# Side-chain replacements in a minibinder against a Pseudomonas immunity protein

The binder covers a surface of helices and loops where aromatic side chains lie among charged residues and exposed backbone groups. This surface belongs to an Immunity protein 30 domain-containing protein from Pseudomonas.

Target sequence: MHPSLKQALDIINIERNVAEYTQAFDAVHDVVSVFGELDLANRLFAEIPRTVPEELVAELFNLLAWQTNDNGAAMTREVETWLREQQDPRKLRIAMSLDVYPFPDAQEMHQVLSTLAVAIPEVATMCQTLMTSRKART

Starting minibinder, 67 residues: GSSKKQNENIKKRIKKLIEELKIPDAEHAFHLIKSEIARNPGLLEKVEKLLEDPEEFRKFVEELIKQ

The binder's first helix lies against target F25 and W66. Its second helix follows the target loop from L98 to P104 and also reaches N71, E80 and R134. All structures and changes in binding described here are predictions, not measurements. Each variant is built on the best design so far, called the parent, and compared with it.

## K to F at position 34

Predicted affinity for the K to F variant at position 34 goes down. In the second helix, lysine rests against target W66, D99 and V100, forming a salt bridge with D99 and a hydrogen bond to the N62 backbone. Phenylalanine still touches W66 and D99, but makes neither polar link, and the binder shifts. The site probably needs lysine's charged tip as well as its hydrocarbon stem.

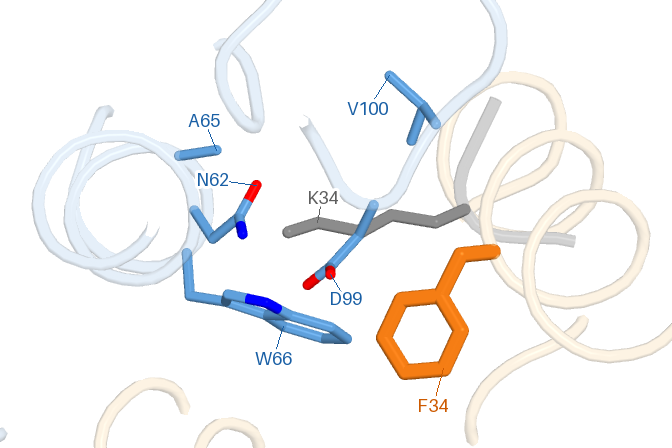
K to F at position 34, with the old side chain in gray, the new in orange, and target N62, W66, D99 and V100 in blue. The close-ups each come from a single predicted structure, whose polar contacts are dashed; the text counts only contacts that most of the models share.

## L to K at position 44

With L to K at position 44, modelled binding is essentially unaffected. This third-helix leucine only grazes target W66 and N71, while lysine settles against N71. A position at the rim can plausibly leave a charge in water. The parent is kept.

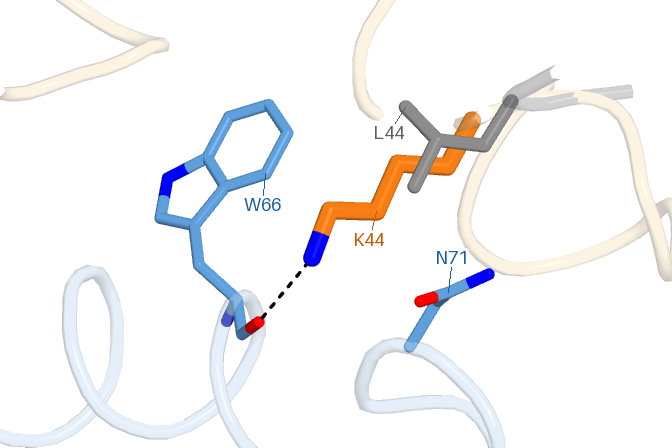
L to K at position 44, beside target W66 and N71.

## I to E at position 37

If we introduce I to E at position 37, we see much looser predicted binding. Glutamate keeps this second-helix residue's contact with target N71 and adds a hydrogen bond to it. However, binder H31 and K34 lose their bonds to the target backbone. Those losses, and perhaps the cost of partly burying a charge, seem to outweigh the gains.

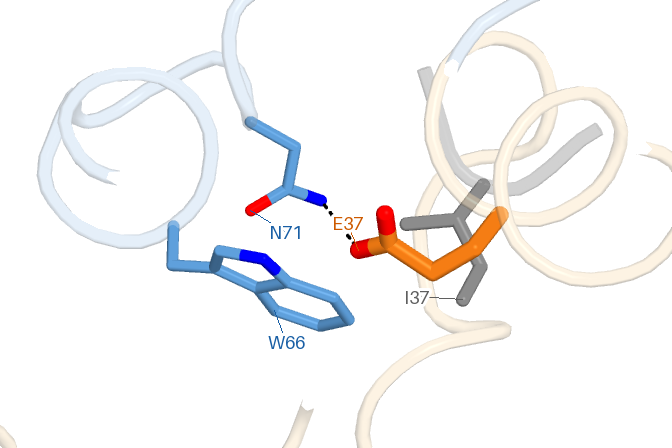
I to E at position 37, near target W66 and N71.

## N to K at position 7

Predicted affinity goes up for N to K at position 7. In the first helix, asparagine leans on target W66 and bonds to its backbone. Lysine instead hydrogen-bonds to target N71, while binder I10 comes against W66. Its longer reach may let the helix sit more favorably. This variant becomes the parent.

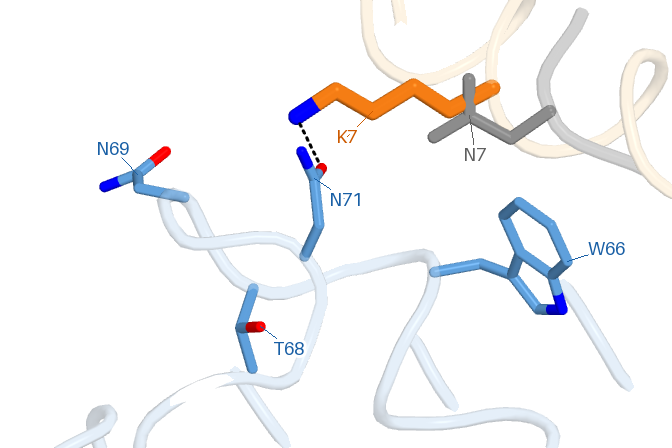
N to K at position 7, with target W66, T68, N69 and N71.

## R to Y at position 39

With R to Y at position 39, computed binding is far worse. This second-helix arginine forms a salt bridge with target E80, bonds to the Y101 backbone and lies against F103 and P104. Tyrosine trades the salt bridge for a hydrogen bond, adding contact with T76 and a bond to the F103 backbone. These contacts do not explain so large a drop, though a rigid ring may fit poorly here.

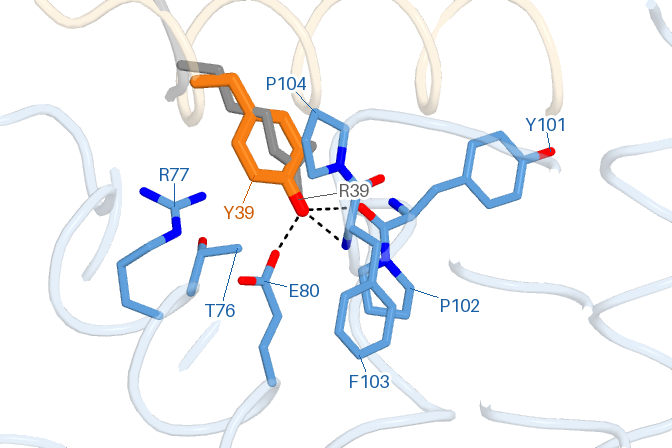
R to Y at position 39, among target T76, E80, Y101 and F103.

## R to N at position 39

If we introduce R to N at position 39, predicted binding holds about steady. Asparagine gives up the links to target E80 and Y101, but still touches P104 and hydrogen-bonds to R77. The salt bridge therefore seems dispensable when a small polar residue finds another partner. The parent keeps arginine.

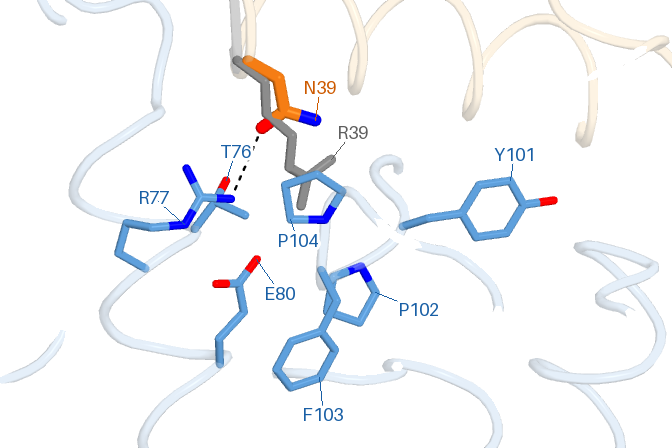
R to N at position 39, with target R77, E80 and P104.

## E to D at position 8 and R to M at position 39

Predicted affinity falls sharply for the variant combining E to D at position 8 with R to M at position 39. The shorter acid in the first helix still touches target F25. Methionine retains only P104 and, unlike asparagine, supplies no new hydrogen bond. That may be the cost, but the two replacements cannot be judged separately.

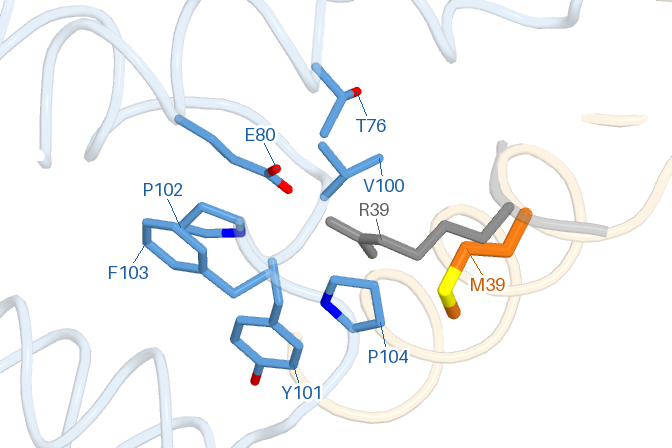
R to M at position 39, near target E80, Y101, F103 and P104.

## A to E at position 38

With A to E at position 38, modelled binding is worse. The small second-helix alanine only brushes the target, whereas glutamate presses against G72, A73 and T76 and hydrogen-bonds to T76. Meanwhile, binder K34 and R39 lose their salt bridges to target D99 and E80. The larger, charged side chain appears to make its contacts at its neighbors' expense.

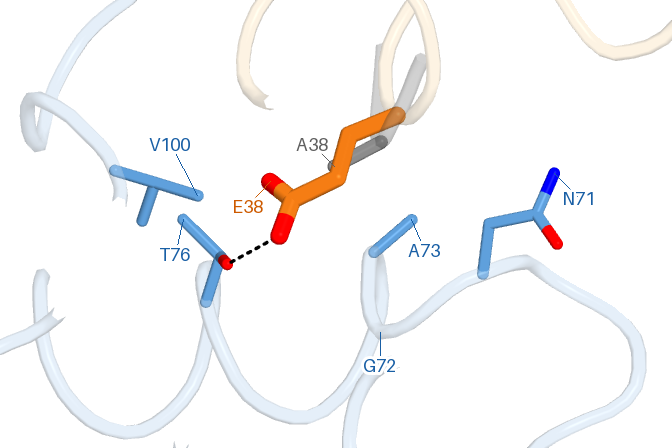
A to E at position 38, beside target G72, A73 and T76.

## L to P at position 32

If we introduce L to P at position 32, we see far looser predicted binding. Leucine rests on target Y101, but the proline variant cannot be placed reliably on the target, so its contacts are unknown. Proline lacks the backbone amide hydrogen that a helix uses, and probably distorts the second helix.

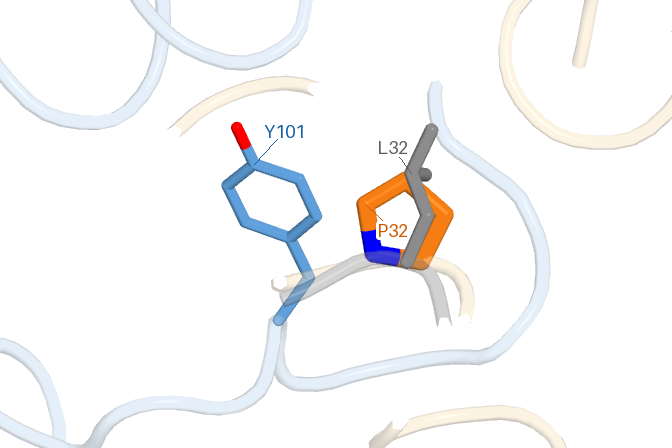
L to P at position 32, with target Y101.

## D to E at position 25 and F to R at position 30

Predicted affinity rises for D to E at position 25 together with F to R at position 30. In the parent, the loop aspartate has no stable partner, while the longer glutamate reaches target K135 to form a salt bridge. In the second helix, phenylalanine's contacts with target W66 and D99 give way to an arginine that only skims D99, although its charge may suit that acidic neighbor. Either replacement could be responsible, and both pass into the new parent.

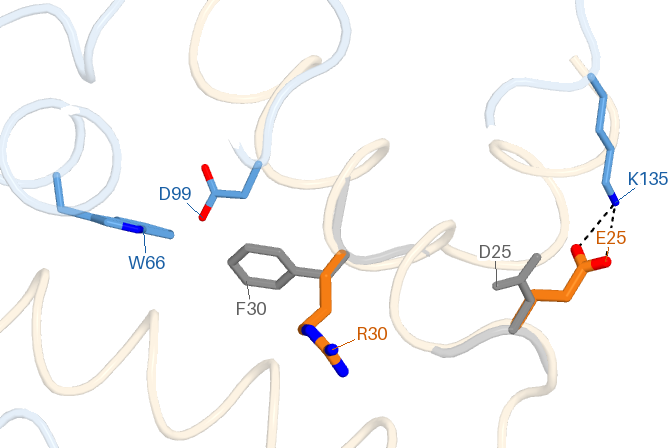
D to E at position 25 and F to R at position 30, with target W66, D99 and K135.

## R to Y at position 39, revisited

With R to Y at position 39 in this parent, computed binding is worse. Tyrosine again touches target T76 and hydrogen-bonds to E80 and the F103 backbone, while the salt bridge and the Y101 backbone bond disappear. A penalty in two backgrounds suggests a local mismatch with the ring.

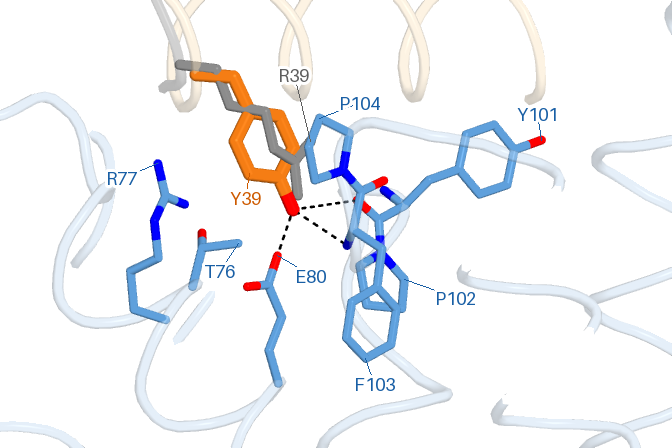
R to Y at position 39, beside target T76, E80, Y101 and F103.

## R to Y at position 39 and L to I at position 44

If we introduce R to Y at position 39 with L to I at position 44, predicted binding loosens. Tyrosine now hydrogen-bonds to target R77 and E80 and to the Y101 and F103 backbone, and isoleucine makes firmer contact with W66 than leucine does. The outcome resembles that of tyrosine alone, so isoleucine offers no evident rescue.

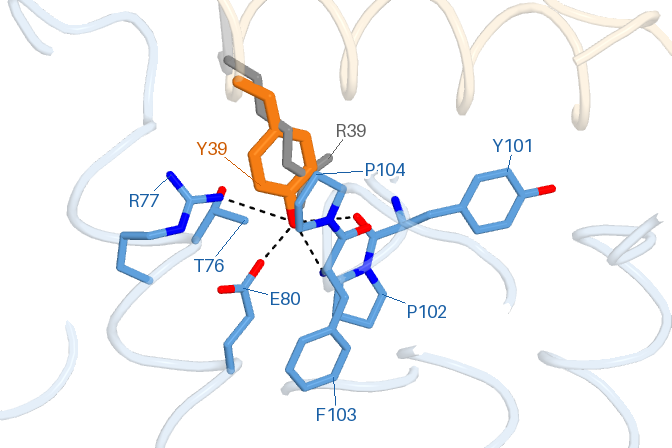
R to Y at position 39, with target R77, E80, Y101 and F103.

## H to E at position 28

Predicted affinity for the H to E variant at position 28 goes down. Early in the second helix, histidine lies against target Y101 and R134, hydrogen-bonding to Y101 and the S133 backbone. Glutamate still touches Y101 and pairs with target R137, but loses both hydrogen bonds, and binder K34 loses its salt bridge to D99. A new charge pair seems a poor substitute for the polar ring.

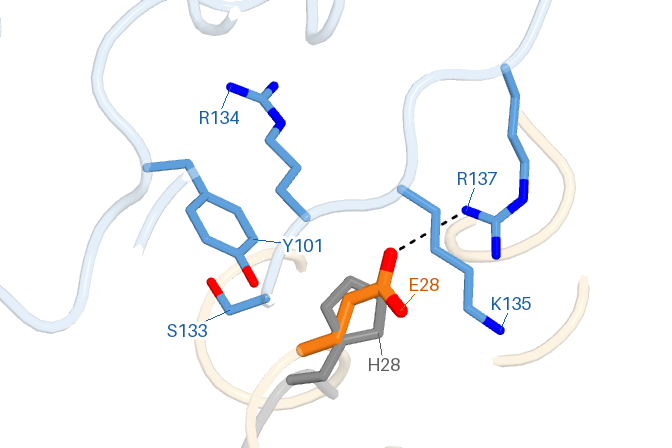
H to E at position 28, among target Y101, S133, R134 and R137.

## H to D at position 28

With H to D at position 28, modelled binding is much worse. Aspartate keeps the bond to target Y101 but no longer reaches S133 or R134. Binder E25 and K34 also lose their salt bridges. Both acids thus abandon histidine's hold on that target helix, and the shorter one may fare worse because it gains nothing from R137.

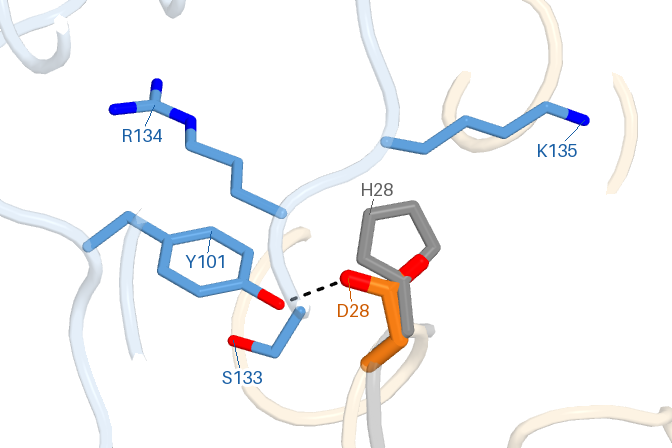
H to D at position 28, near target Y101, S133 and R134.

## H to Y at positions 28 and 31

If we introduce H to Y at both positions 28 and 31, we see much looser predicted binding. Binder Y28 touches target Y101 and K135 without histidine's hydrogen bonds. One helical turn along, Y31 preserves the bond to the target L98 backbone and the contacts with D99, V100 and Y101. Suspicion falls on position 28, but neither replacement is tested alone, and binder K4 also loses a salt bridge to target D26.

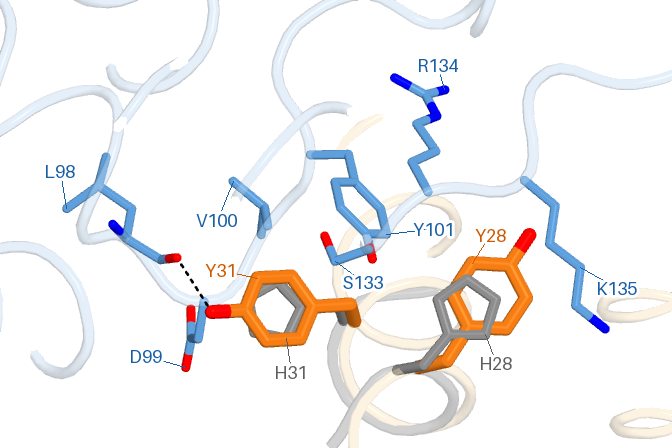
H to Y at positions 28 and 31, with target L98, Y101, S133 and K135.

## K to R at position 11

Predicted affinity goes up for K to R at position 11. Both side chains extend from the first helix onto target F25 and W66, but arginine adds a hydrogen bond to the E20 backbone. Its flat guanidinium group probably suits a site offering both aromatic rings and a backbone acceptor. Nearby, binder K7 switches its bond from target N71 to the W66 backbone, and binder K4 gains contact with F25. This variant becomes the parent.

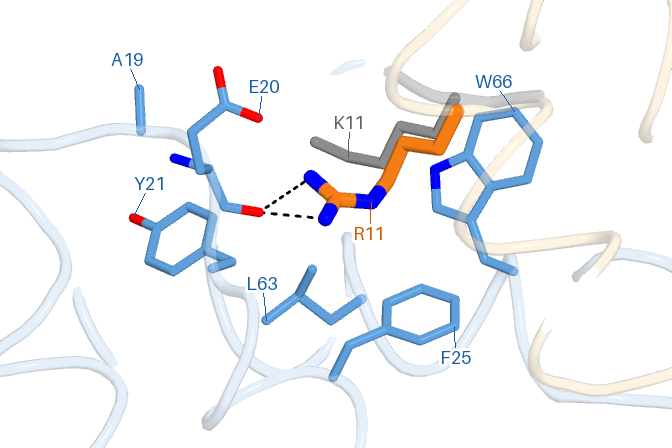
K to R at position 11, beside target E20, F25 and W66.

## R to F at position 30 and R to Y at position 39

With R to F at position 30 and R to Y at position 39, computed binding is far worse. The restored phenylalanine rests on target D99, and tyrosine again exchanges the E80 salt bridge for a hydrogen bond. Binder R11 and K12 lose their bonds to target E20 and T22. Tyrosine probably contributes, given its earlier results, but the share due to position 30 is unresolved.

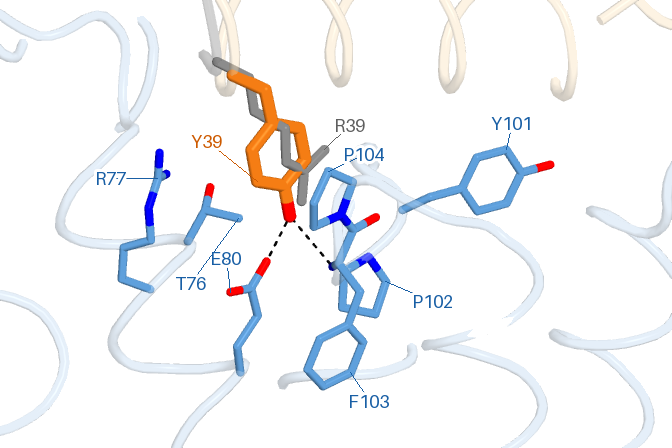
R to Y at position 39, near target T76, R77, E80 and F103.

## H to S at position 31

If we introduce H to S at position 31, predicted binding stays about the same. Histidine bonds to the target L98 backbone and lies along D99, V100 and Y101. Serine bonds to the D99 backbone instead and still touches Y101, suggesting that a hydrogen bond to this loop matters more than bulk. The parent keeps histidine.

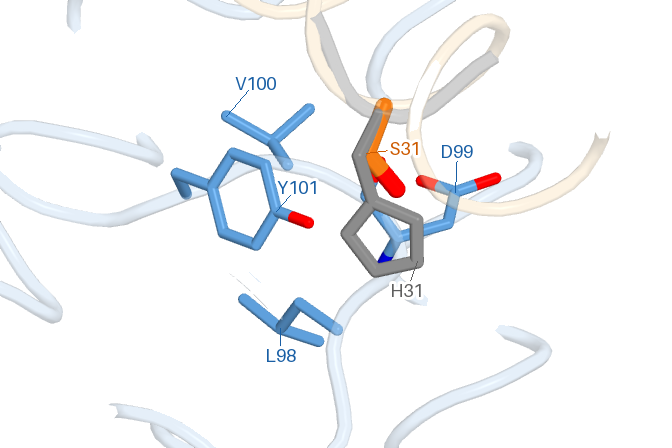
H to S at position 31, with target L98, D99, V100 and Y101.

## The resulting design and what the target favors

The best design carries N to K at position 7, K to R at position 11, D to E at position 25 and F to R at position 30. It is predicted to bind far better than the start, and its interface is modelled with confidence.

Final sequence: GSSKKQKENIRKRIKKLIEELKIPEAEHARHLIKSEIARNPGLLEKVEKLLEDPEEFRKFVEELIKQ

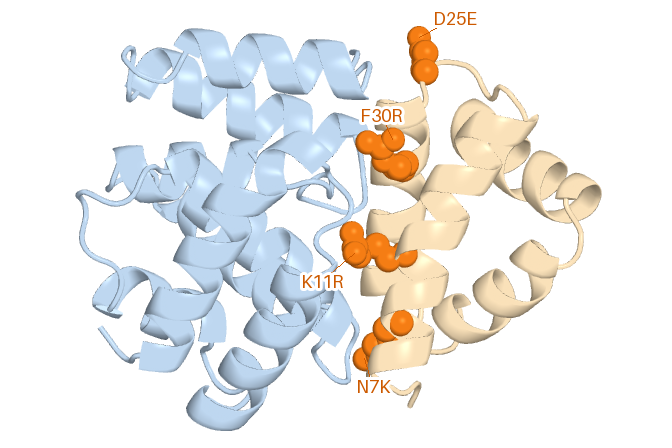
The whole final complex, with the target in pale blue, the binder in pale orange and side chains that differ from the start as orange spheres.

On the binder's first helix, the predictions favor long, basic hydrogen-bond donors: K7 near target W66, and R11 across F25 and W66. On the second, they favor the polar ring of H28 between target Y101 and R134, a residue at 31 that bonds to the target loop's backbone, and K34 paired with target D99. L32, I37 and the small A38 are best retained, although each faces only one alternative. Position 39 accepts arginine or asparagine, E25 and R30 are favored as a pair, and position 44 tolerates lysine.

The predictions argue against acids at 28, 37 and 38, proline at 32, phenylalanine at 34 and tyrosine at 39. Several of these add contacts while weakening predicted binding, so judge each replacement by what happens to its neighbors as well as by what it touches.